# A nanobody against a helical surface of yeast RAM2

A helical surface that mixes charged and nonpolar side chains poses a chemical problem: a binder has to cover the greasy patches while compensating any charges it strips of water. The surface here belongs to Saccharomyces cerevisiae RAM2, the alpha subunit shared by protein farnesyltransferase and geranylgeranyltransferase type-1. The binder is a 124-residue nanobody (VHH).

Target sequence: MEEYDYSDVKPLPIETDLQDELCRIMYTEDYKRLMGLARALISLNELSPRALQLTAEIIDVAPAFYTIWNYRFNIVRHMMSESEDTVLYLNKELDWLDEVTLNNPKNYQIWSYRQSLLKLHPSPSFKRELPILKLMIDDDSKNYHVWSYRKWCCLFFSDFQHELAYASDLIETDIYNNSAWTHRMFYWVNAKDVISKVELADELQFIMDKIQLVPQNISPWTYLRGFQELFHDRLQWDSKVVDFATTFIGDVLSLPIGSPEDLPEIESSYALEFLAYHWGADPCTRDNAVKAYSLLAIKYDPIRKNLWHHKINNLN

Starting nanobody: QVQLVESGGGMVQPGGSLRLSCAASGFIFSIYAMSWVRRAPGKGPEWVSTISGSGGSTSYADSVKGRFTISRDNAKNTLYLQMNSLKPEDTALYYCARDLTYYYDSSGYEFDYWGQGTQVTVSS

The two are predicted to dock like this:
């Protein structure tokens, strides 16, 4: 860490704003000094190595402060334009940012700044991004900001080559990981202009295999429904998925609707919901949809009974 | 500043052993896969071995499998290559490289930083 001389700089104090009184009480003397120097250097429009170091120190203690990230970007853009090796300069900045990311895993401004660096980079590389992305997802597989950044990278680089296998690996590790299921759908929506019948058949088998392992897991049922909605014009799945989903509810649809104590347990309430949705789309099967929603309201998902009654009313 | 500094090379007789080390600094060592690459006299670079960032996954070129062992100590930011049953064909300059090819099979290896190398000479 370099030590710089700021003796020529008169720190600018925080102007009074009594709305932020609690935040002012929490300020340390070190924080007040750093911010005073930053306000002074920003007002001077100083784009220098000491200003760059100052922004790093402030980010270390206040990583959510947008103004400092923007100032740092301006310094980096200026200094890279004077560099003989722009690629090396920006790769060094990305290496520094990796360090900040590990210390601040929940901070979304890191990922916005990273996008800005890649847009500025004359030769950006998706491969260079993968180590930090893997580490951050391994640490928290549901970190929305990291997933959003990975999706942005796929689109920015137009590169989806490994995303299906990656989503599959994460689902194998934790079949309940909804972020991995959502990323799998992102792949199918964005990666290809044309999806073959073989690929669609293989995807249905993948979904059915995962449902069979844990029938009461909402993620693959929601995924199956979404997949059908997006690709229904190219699918001939209707009887196969209905037959499959029916295996998880037994013969409950053949029973009279009585008290919940008289109804059997089923393997998946999500299978019943899926079937109700499927049957509700066709007037010929509407009575089956009404019965399935009624069973959900009475026993199999009564917490959401008002939703099921609303669905029934909309069918009539 | 990314730095990779190899050591542990030297002269050894056929059948001997050496242990190479690579000291890493200027980046978060544990998030990157690392590789050993060698360049024999008059030849181009040859990939030798790769280890994942955690150390849980390793791979080896066929020419060294069973004789060489790659390892890492993330607490010390150090990569190792234990080389046993050395042959004259193993004579090369050995480089430590930061490996970006993990999960990205675009028809080859991609290394963004290299060390200066350490010489291994196997001769009777």
């Amino acid at each position: 860490m370099e030590e710089y001389d700021y003796s020529d700089v008169k720190p600018l104090p925080i102007e009074t704003d009594l709305q932020d009184e609690l935040c002012r009480i929490m300020y340390t003397e070190d924080y007040k000094r750093l911010m005073g120097l930053a306000r002074a250097l920003i007002s001077l429009n100083e784009l220098s190595p000491r200003a760059l170091q100052l922004t790093a120190e402030i980010i270390d203690v206040a990583p959510a402060f947008y103004t400092i990230w923007n100032y740092r970007f301006n310094i980096v853009r200026h200094m890279m334009s004077e560099s003989e090796d722009t690629v090396l300069y920006l790769n060094k900045e990305l290496d520094w940012l990796d360090e900040v990311t590990l210390n601040n895993p929940k901070n979304y401004q890191i990922w916005s700044y990273r996008q800005s660096l890649l847009k500025l980079h004359p030769s950006p590389s998706f491969k260079r991004e993968l180590p930090i992305l893997k580490l951050m997802i391994d640490d928290d597989s549901k970190n929305y900001h990291v997933w959003s950044y990975r999706k942005w990278c796929c689109l920015f680089f137009s590169d989806f080559q490994h995303e299906l296998a990656y989503a599959s690996d994460l689902i194998e590790t934790d079949i309940y990981n909804n972020s991995a299921w959502t990323h799998r759908m992102f792949y199918w929506v964005n990666a290809k202009d044309v999806i073959s019948k073989v690929e669609l058949a293989d995807e249905l088998q993948f979904i059915m295999d995962k449902i069979q392992l844990v029938p009461q897991n909402i993620s693959p049922w929601t995924y199956l429904r979404g997949f059908q909605e997006l690709f229904h014009d190219r699918l001939q799945w209707d009887s196969k998925v209905v037959d499959f989903a029916t295996t998880f509810i037994g013969d409950v649809l053949s029973l009279p609707i009585g008290s919940p104590e008289d109804l059997p347990e089923i393997e998946s309430s999500y299978a019943l919901e899926f079937l109700a949705y499927h049957w509700g789309a066709d007037p010929c099967t509407r009575d089956n949809a009404v019965k399935a929603y009624s069973l959900l309201a009475i026993k199999y998902d009564p917490i959401r009974k008002n939703l099921w009654h609303h669905k029934i009313n909309n069918l009539n | 500043q990314v730095q990779l500094v190899e050591s542990g090379g030297g002269m050894v007789q056929p059948g001997g052993s050496l242990r190479l080390s690579c000291a890493a600094s200027g980046f978060i060592f544990s998030i990157y896969a690392m590789s050993w690459v060698r360049r024999a006299p008059g030849k181009g670079p040859e990939w030798v071995s790769t280890i994942s960032g955690s150390g849980g996954s390793t791979s080896y070129a066929d020419s060294v499998k069973g004789r060489f062992t790659i390892s890492r100590d993330n607490a010390k930011n150090t990569l190792y290559l234990q080389m046993n049953s050395l042959k004259p064909e193993d004579t090369a300059l050995y480089y430590c490289a930061r490996d970006l090819t993990y999960y990205y099979d675009s028809s080859g290896y991609e290394f963004d930083y290299w060390g200066q190398g350490t010489q291994v000479t196997v001769s009777s």

Structures and outcomes alike come from computer prediction, with nothing measured in a lab. Numbering runs sequentially along each chain and follows no antibody scheme. Each design mutates the best nanobody so far, the incumbent, and is compared with it. The starting nanobody has no reliable placement on the target.

## The CDR2 and CDR3 loops

G53R/Y102T/Y109S leaves predicted binding unchanged and still poor. It adds arginine to CDR2 and trades two CDR3 tyrosines for small hydroxyl side chains. Neither version docks convincingly, so there are no contacts to interpret, and the start remains the incumbent.

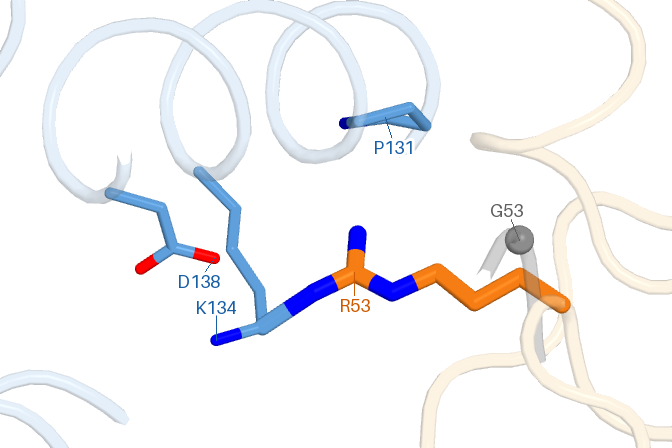
G53R with target Pro131, Lys134 and Asp138, showing the old side chain in gray, the new one in orange and target residues in blue. These views use one predicted model apiece and draw its polar contacts as dashes; some don't hold up in repeat predictions, and the text doesn't count them.

With Y102S alone, predicted affinity rises slightly, and this design becomes the incumbent. CDR3 loses a bulky ring, but the placement is still uncertain and contacts cannot explain the gain.

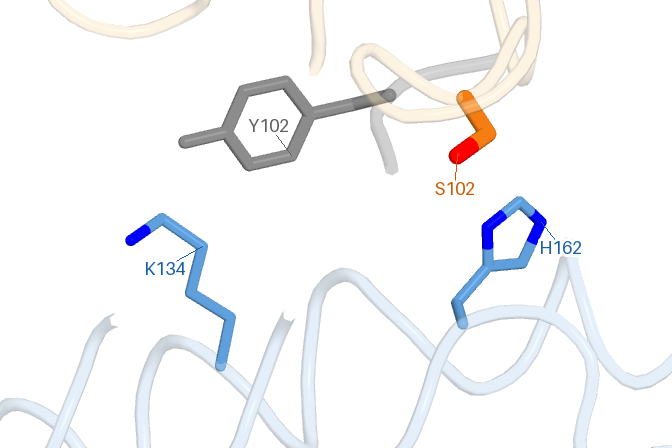
Y102S with target Lys134 and His162.

S102P/Y103L/Y109S slightly underperforms in silico and is dropped. Proline restricts the backbone and the other mutations remove rings from CDR3, but without a dependable pose the cause stays open.

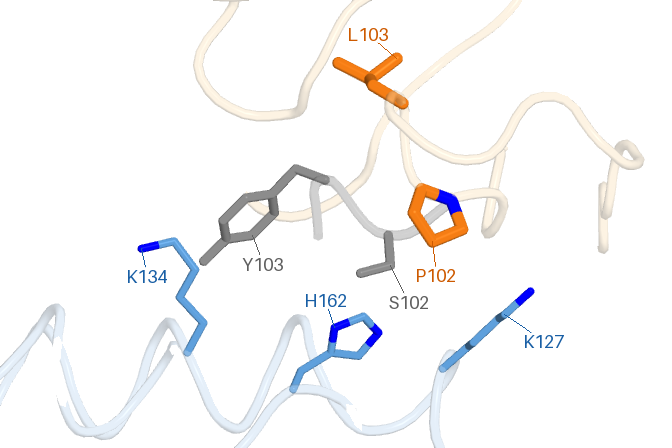
S102P and Y103L with target Lys127, Lys134 and His162.

S102T/Y104F/Y109S is predicted to bind slightly more tightly, and all three mutations carry forward. A defined pose now appears: binder Thr102 rests on target Leu130, binder Phe104 lies against target His162 and Tyr166, and binder Ser109 makes no lasting contact. Threonine's methyl group and phenylalanine's ring plausibly suit these partners, though no mutation can be credited alone.

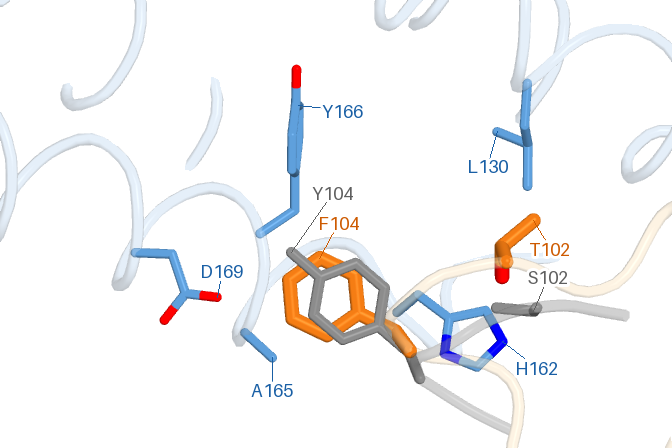
Y104F and S102T with target Leu130, His162, Ala165, Tyr166 and Asp169.

## The CDR3 ring at position 104 and the surrounding loops

Predicted affinity falls with I31V/F104Y, which is discarded. In the incumbent, Ile31 of CDR1 covers a nonpolar patch of target Pro131, Ile132 and Leu135, while Phe104 meets target His162 and Tyr166. The mutant has no clear pose. Valine may be too short for that patch, but its effect is not isolated.

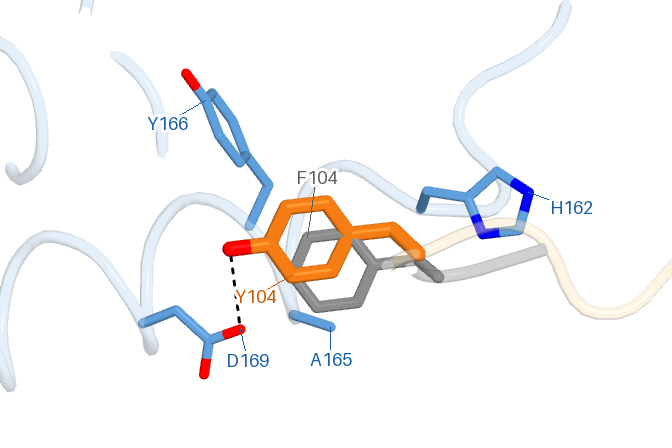
F104Y with target His162, Ala165, Tyr166 and Asp169.

For S54R/F104Y, predicted binding is essentially unchanged, and the incumbent stays. Binder Ser54 has no stable partner, whereas Arg54 reaches target Leu135 and forms a salt bridge with target Asp139. The pose shifts, placing binder Tyr104 on target Leu130 and His162 and bringing binder Ile31 against target Asp98 and Leu102. Meanwhile binder Ile28 leaves target Leu102, and binder Arg98 and Asp105 lose their salt bridges to target Asp95 and Lys127, respectively. Gains and losses seem to cancel.

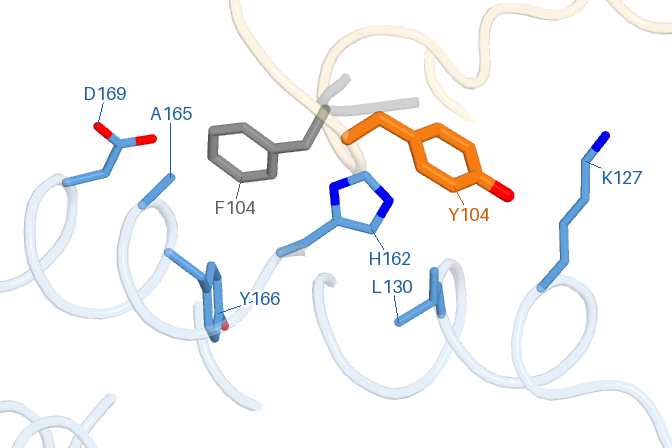
F104Y with target Lys127, Leu130, His162, Ala165, Tyr166 and Asp169.

F104Y/F111Y gives slightly higher predicted affinity and becomes the incumbent. Binder Tyr104 keeps a ring against target His162, touches target Ala165 and hydrogen bonds to target Asp169, which a phenylalanine side chain cannot do. Binder position 111 makes no steady contact with either ring. The hydrogen bond is a tempting explanation, but F104Y brings no net gain in its other pairings, so Tyr111 may contribute.

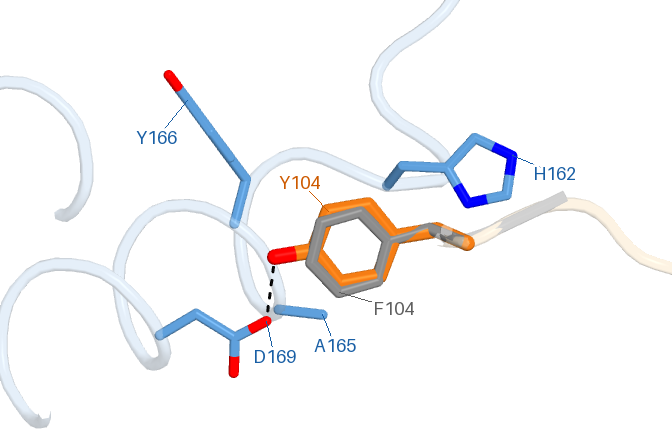
F104Y with target His162, Ala165, Tyr166 and Asp169.

## The CDR3 flanks and the interface rim

T101E/Y111F is predicted to bind more weakly and is not kept. Neither CDR3 position consistently touches the target in the incumbent, yet the mutant loses its defined pose. The added charge or missing hydroxyl might disturb the loop; direct contacts offer no explanation.

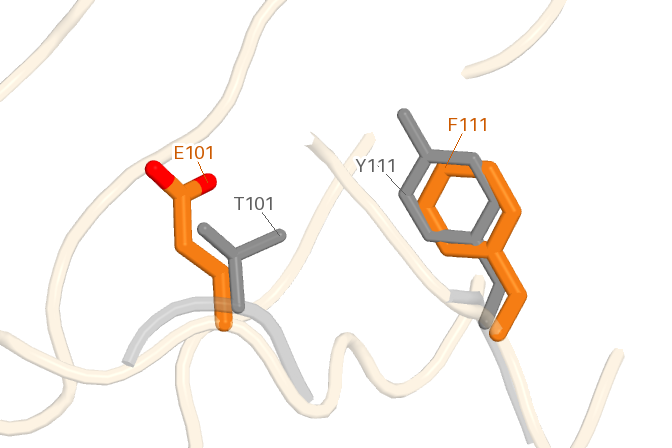
T101E and Y111F, with no target residue near enough to draw.

Y111M alone reduces predicted binding, so Tyr111 stays. The placement again becomes unreliable. Because this tyrosine has no steady target partner, its role is probably indirect, perhaps supporting the shape of CDR3 in a way that flexible methionine cannot.

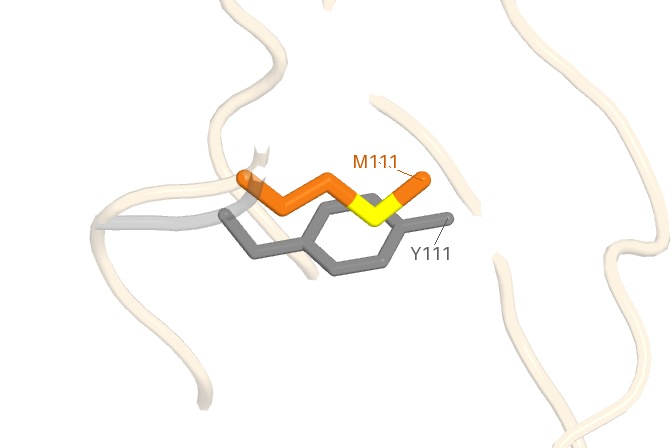
Y111M, with no target residue near enough to draw.

Predicted affinity is slightly lower for I28L/S109T, which is set aside. Binder Ile28 spans target Asp98, Glu99 and Leu102; leucine, branched differently, misses Glu99. Binder Thr109 only grazes target Lys127. Binder Val2 and Phe27 gain contact with target Asp95, as does binder Leu100 with Lys127. However, binder Tyr104 loses its hydrogen bond to target Asp169 and binder Asp105 its salt bridge to Lys127. These polar losses may outweigh the added packing.

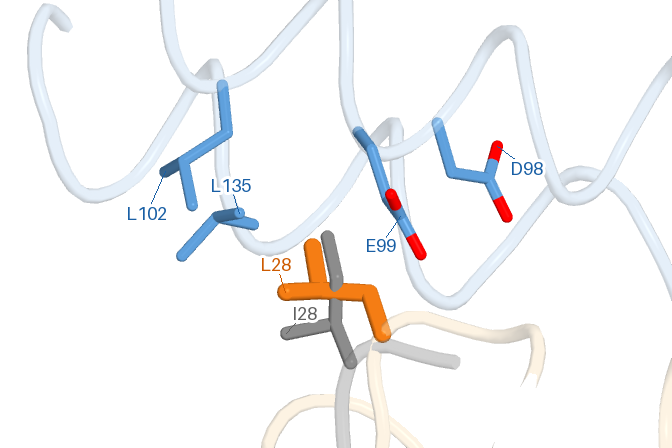
I28L with target Asp98, Glu99, Leu102 and Leu135.

I28L/Y111F slightly underperforms the incumbent in silico and is dropped. Here binder Leu28 retains target Asp98, Glu99 and Leu102, and binder Phe111 has no regular partner. Contacts do not explain the dip, although it fits a preference for tyrosine at 111.

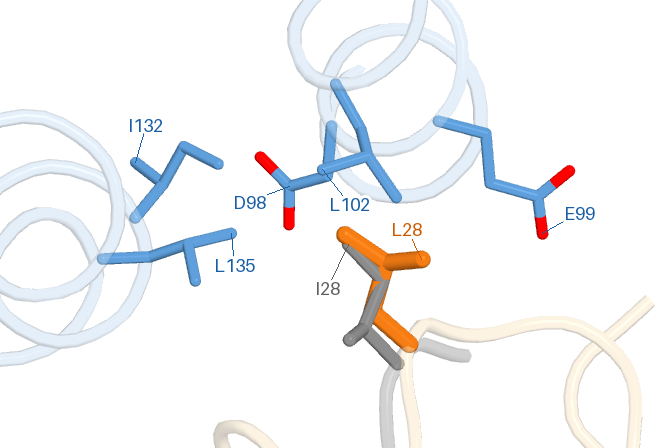
I28L with target Asp98, Glu99, Leu102, Ile132 and Leu135.

With S54Y/Y111F, predicted affinity falls and the incumbent stands. Neither original residue steadily engages the target, and the mutant cannot be placed with confidence. Extra bulk in CDR2, the lost hydroxyl in CDR3, or both could be responsible.

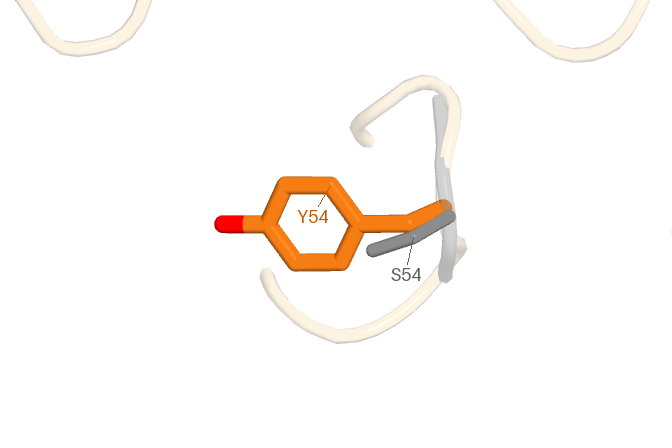
S54Y, with no target residue near enough to draw.

## CDR1, CDR3 and the target's charged side chains

Y32W/Y103K is predicted to bind far more tightly and becomes the incumbent. In CDR1, Tyr32 hydrogen bonds to target Asp98 and touches target Pro131. Trp32 gives up that bond and lays its larger ring against target Arg128 and Pro131, both side chains that pair well with aromatic faces. In CDR3, Tyr103 only brushes target Asp169, whereas Lys103 forms a salt bridge with it.

Elsewhere, binder Phe27 meets target Asp95, binder Asp105 hydrogen bonds to target His162, and binder Tyr113 settles on target Leu88. Broader packing and better charge pairing may both help, but the two mutations are never tested separately.

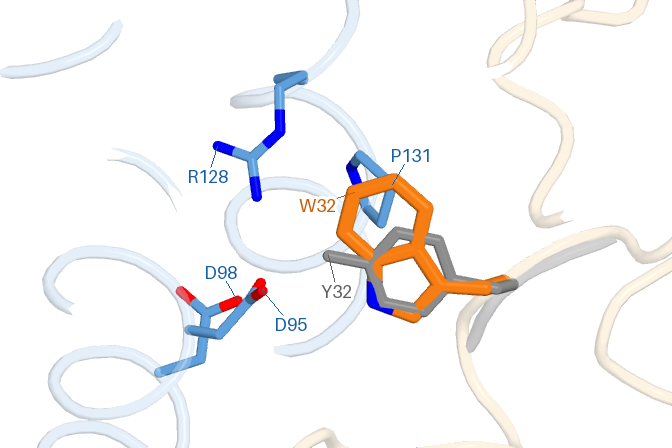
Y32W with target Asp95, Asp98, Arg128 and Pro131.

D105T slightly reduces predicted binding and is not carried forward. Binder Asp105 makes a salt bridge to target Lys127 and a hydrogen bond to target His162, while threonine merely rests against both. New contacts from binder Gln1 to target Lys92 and binder Tyr113 to target Asp95 apparently do not compensate, suggesting that the carboxylate is useful.

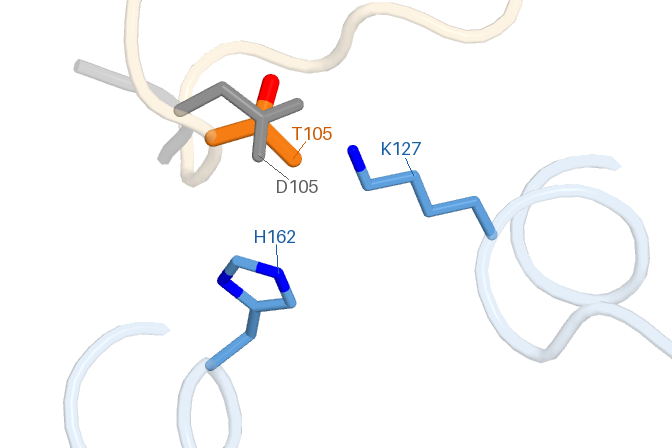
D105T with target Lys127 and His162.

S109T leaves predicted affinity about the same, and Ser109 is retained. Neither small side chain holds a contact with the target, which may explain the tolerance. Binder Gln1 gains contact with target Lys92, without evident benefit.

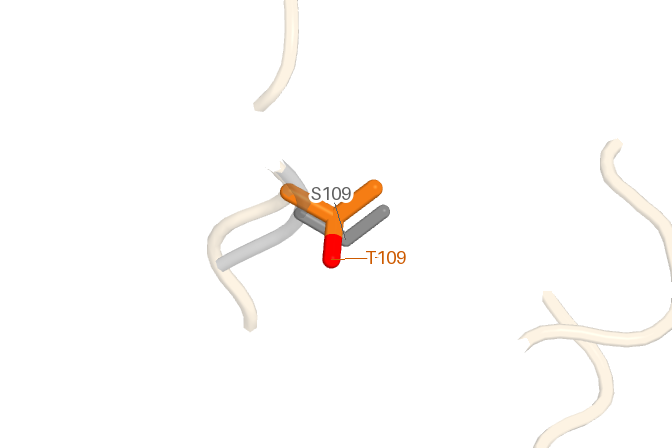
S109T, with no target residue near enough to draw.

Under I28L alone, predicted binding is effectively unchanged, so Ile28 stays. Leucine keeps target Asp98 and Leu102 but loses Glu99. Binder Gln1 and Ile31 gain target Lys92 and Asp98, respectively. Target Arg128 loses its packing with binder Leu100 and its salt bridge with binder Asp112, and binder Tyr113 leaves target Leu88. These changes either offset each other or matter little.

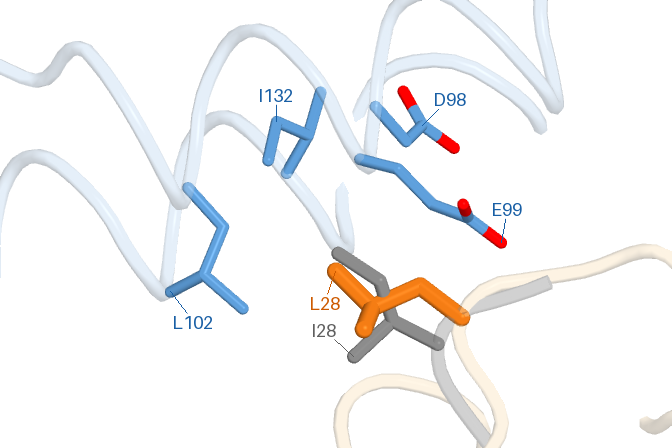
I28L with target Asp98, Glu99, Leu102 and Ile132.

## The whole interface

The best design overall is the one produced by Y32W/Y103K. Relative to the start it carries Y32W/Y102T/Y103K/Y109S/F111Y, with position 104 back at tyrosine. Its predicted affinity is far higher than the start's, though the modelled interface is only moderately confident.

Final nanobody: QVQLVESGGGMVQPGGSLRLSCAASGFIFSIWAMSWVRRAPGKGPEWVSTISGSGGSTSYADSVKGRFTISRDNAKNTLYLQMNSLKPEDTALYYCARDLTTKYDSSGSEYDYWGQGTQVTVSS

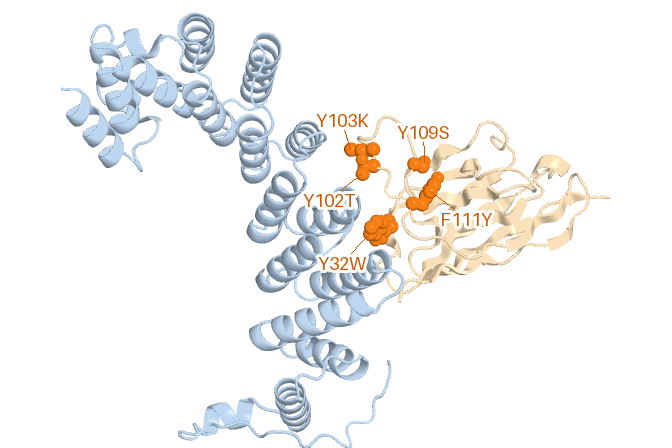
The final complex, with the target in pale blue, the binder in pale orange and side chains that differ from the start as orange spheres.

The predictions favor a nonpolar CDR1 paired with a charge-matched CDR3. In CDR1, that means a broad aromatic at 32 against target Arg128 and Pro131, isoleucine at 31 over target Pro131, Ile132 and Leu135, and isoleucine or leucine at 28 beside target Leu102.

In CDR3, they favor Lys103 and Tyr104 converging on target Asp169, with the tyrosine ring against target His162, Ala165 and Tyr166, and a carboxylate at 105 for target Lys127 and His162. Binder Arg98 and Asp112 add salt bridges to target Asp95 and Arg128, respectively, though neither is tested by mutation. Small hydroxyl side chains fit binder positions 102 and 109.

The predictions argue against removing the charge at binder position 105 or replacing binder Tyr111, even though that tyrosine has no steady target contact. I31V, S54Y, T101E and S102P/Y103L also merit caution, although each is seen only alongside other mutations.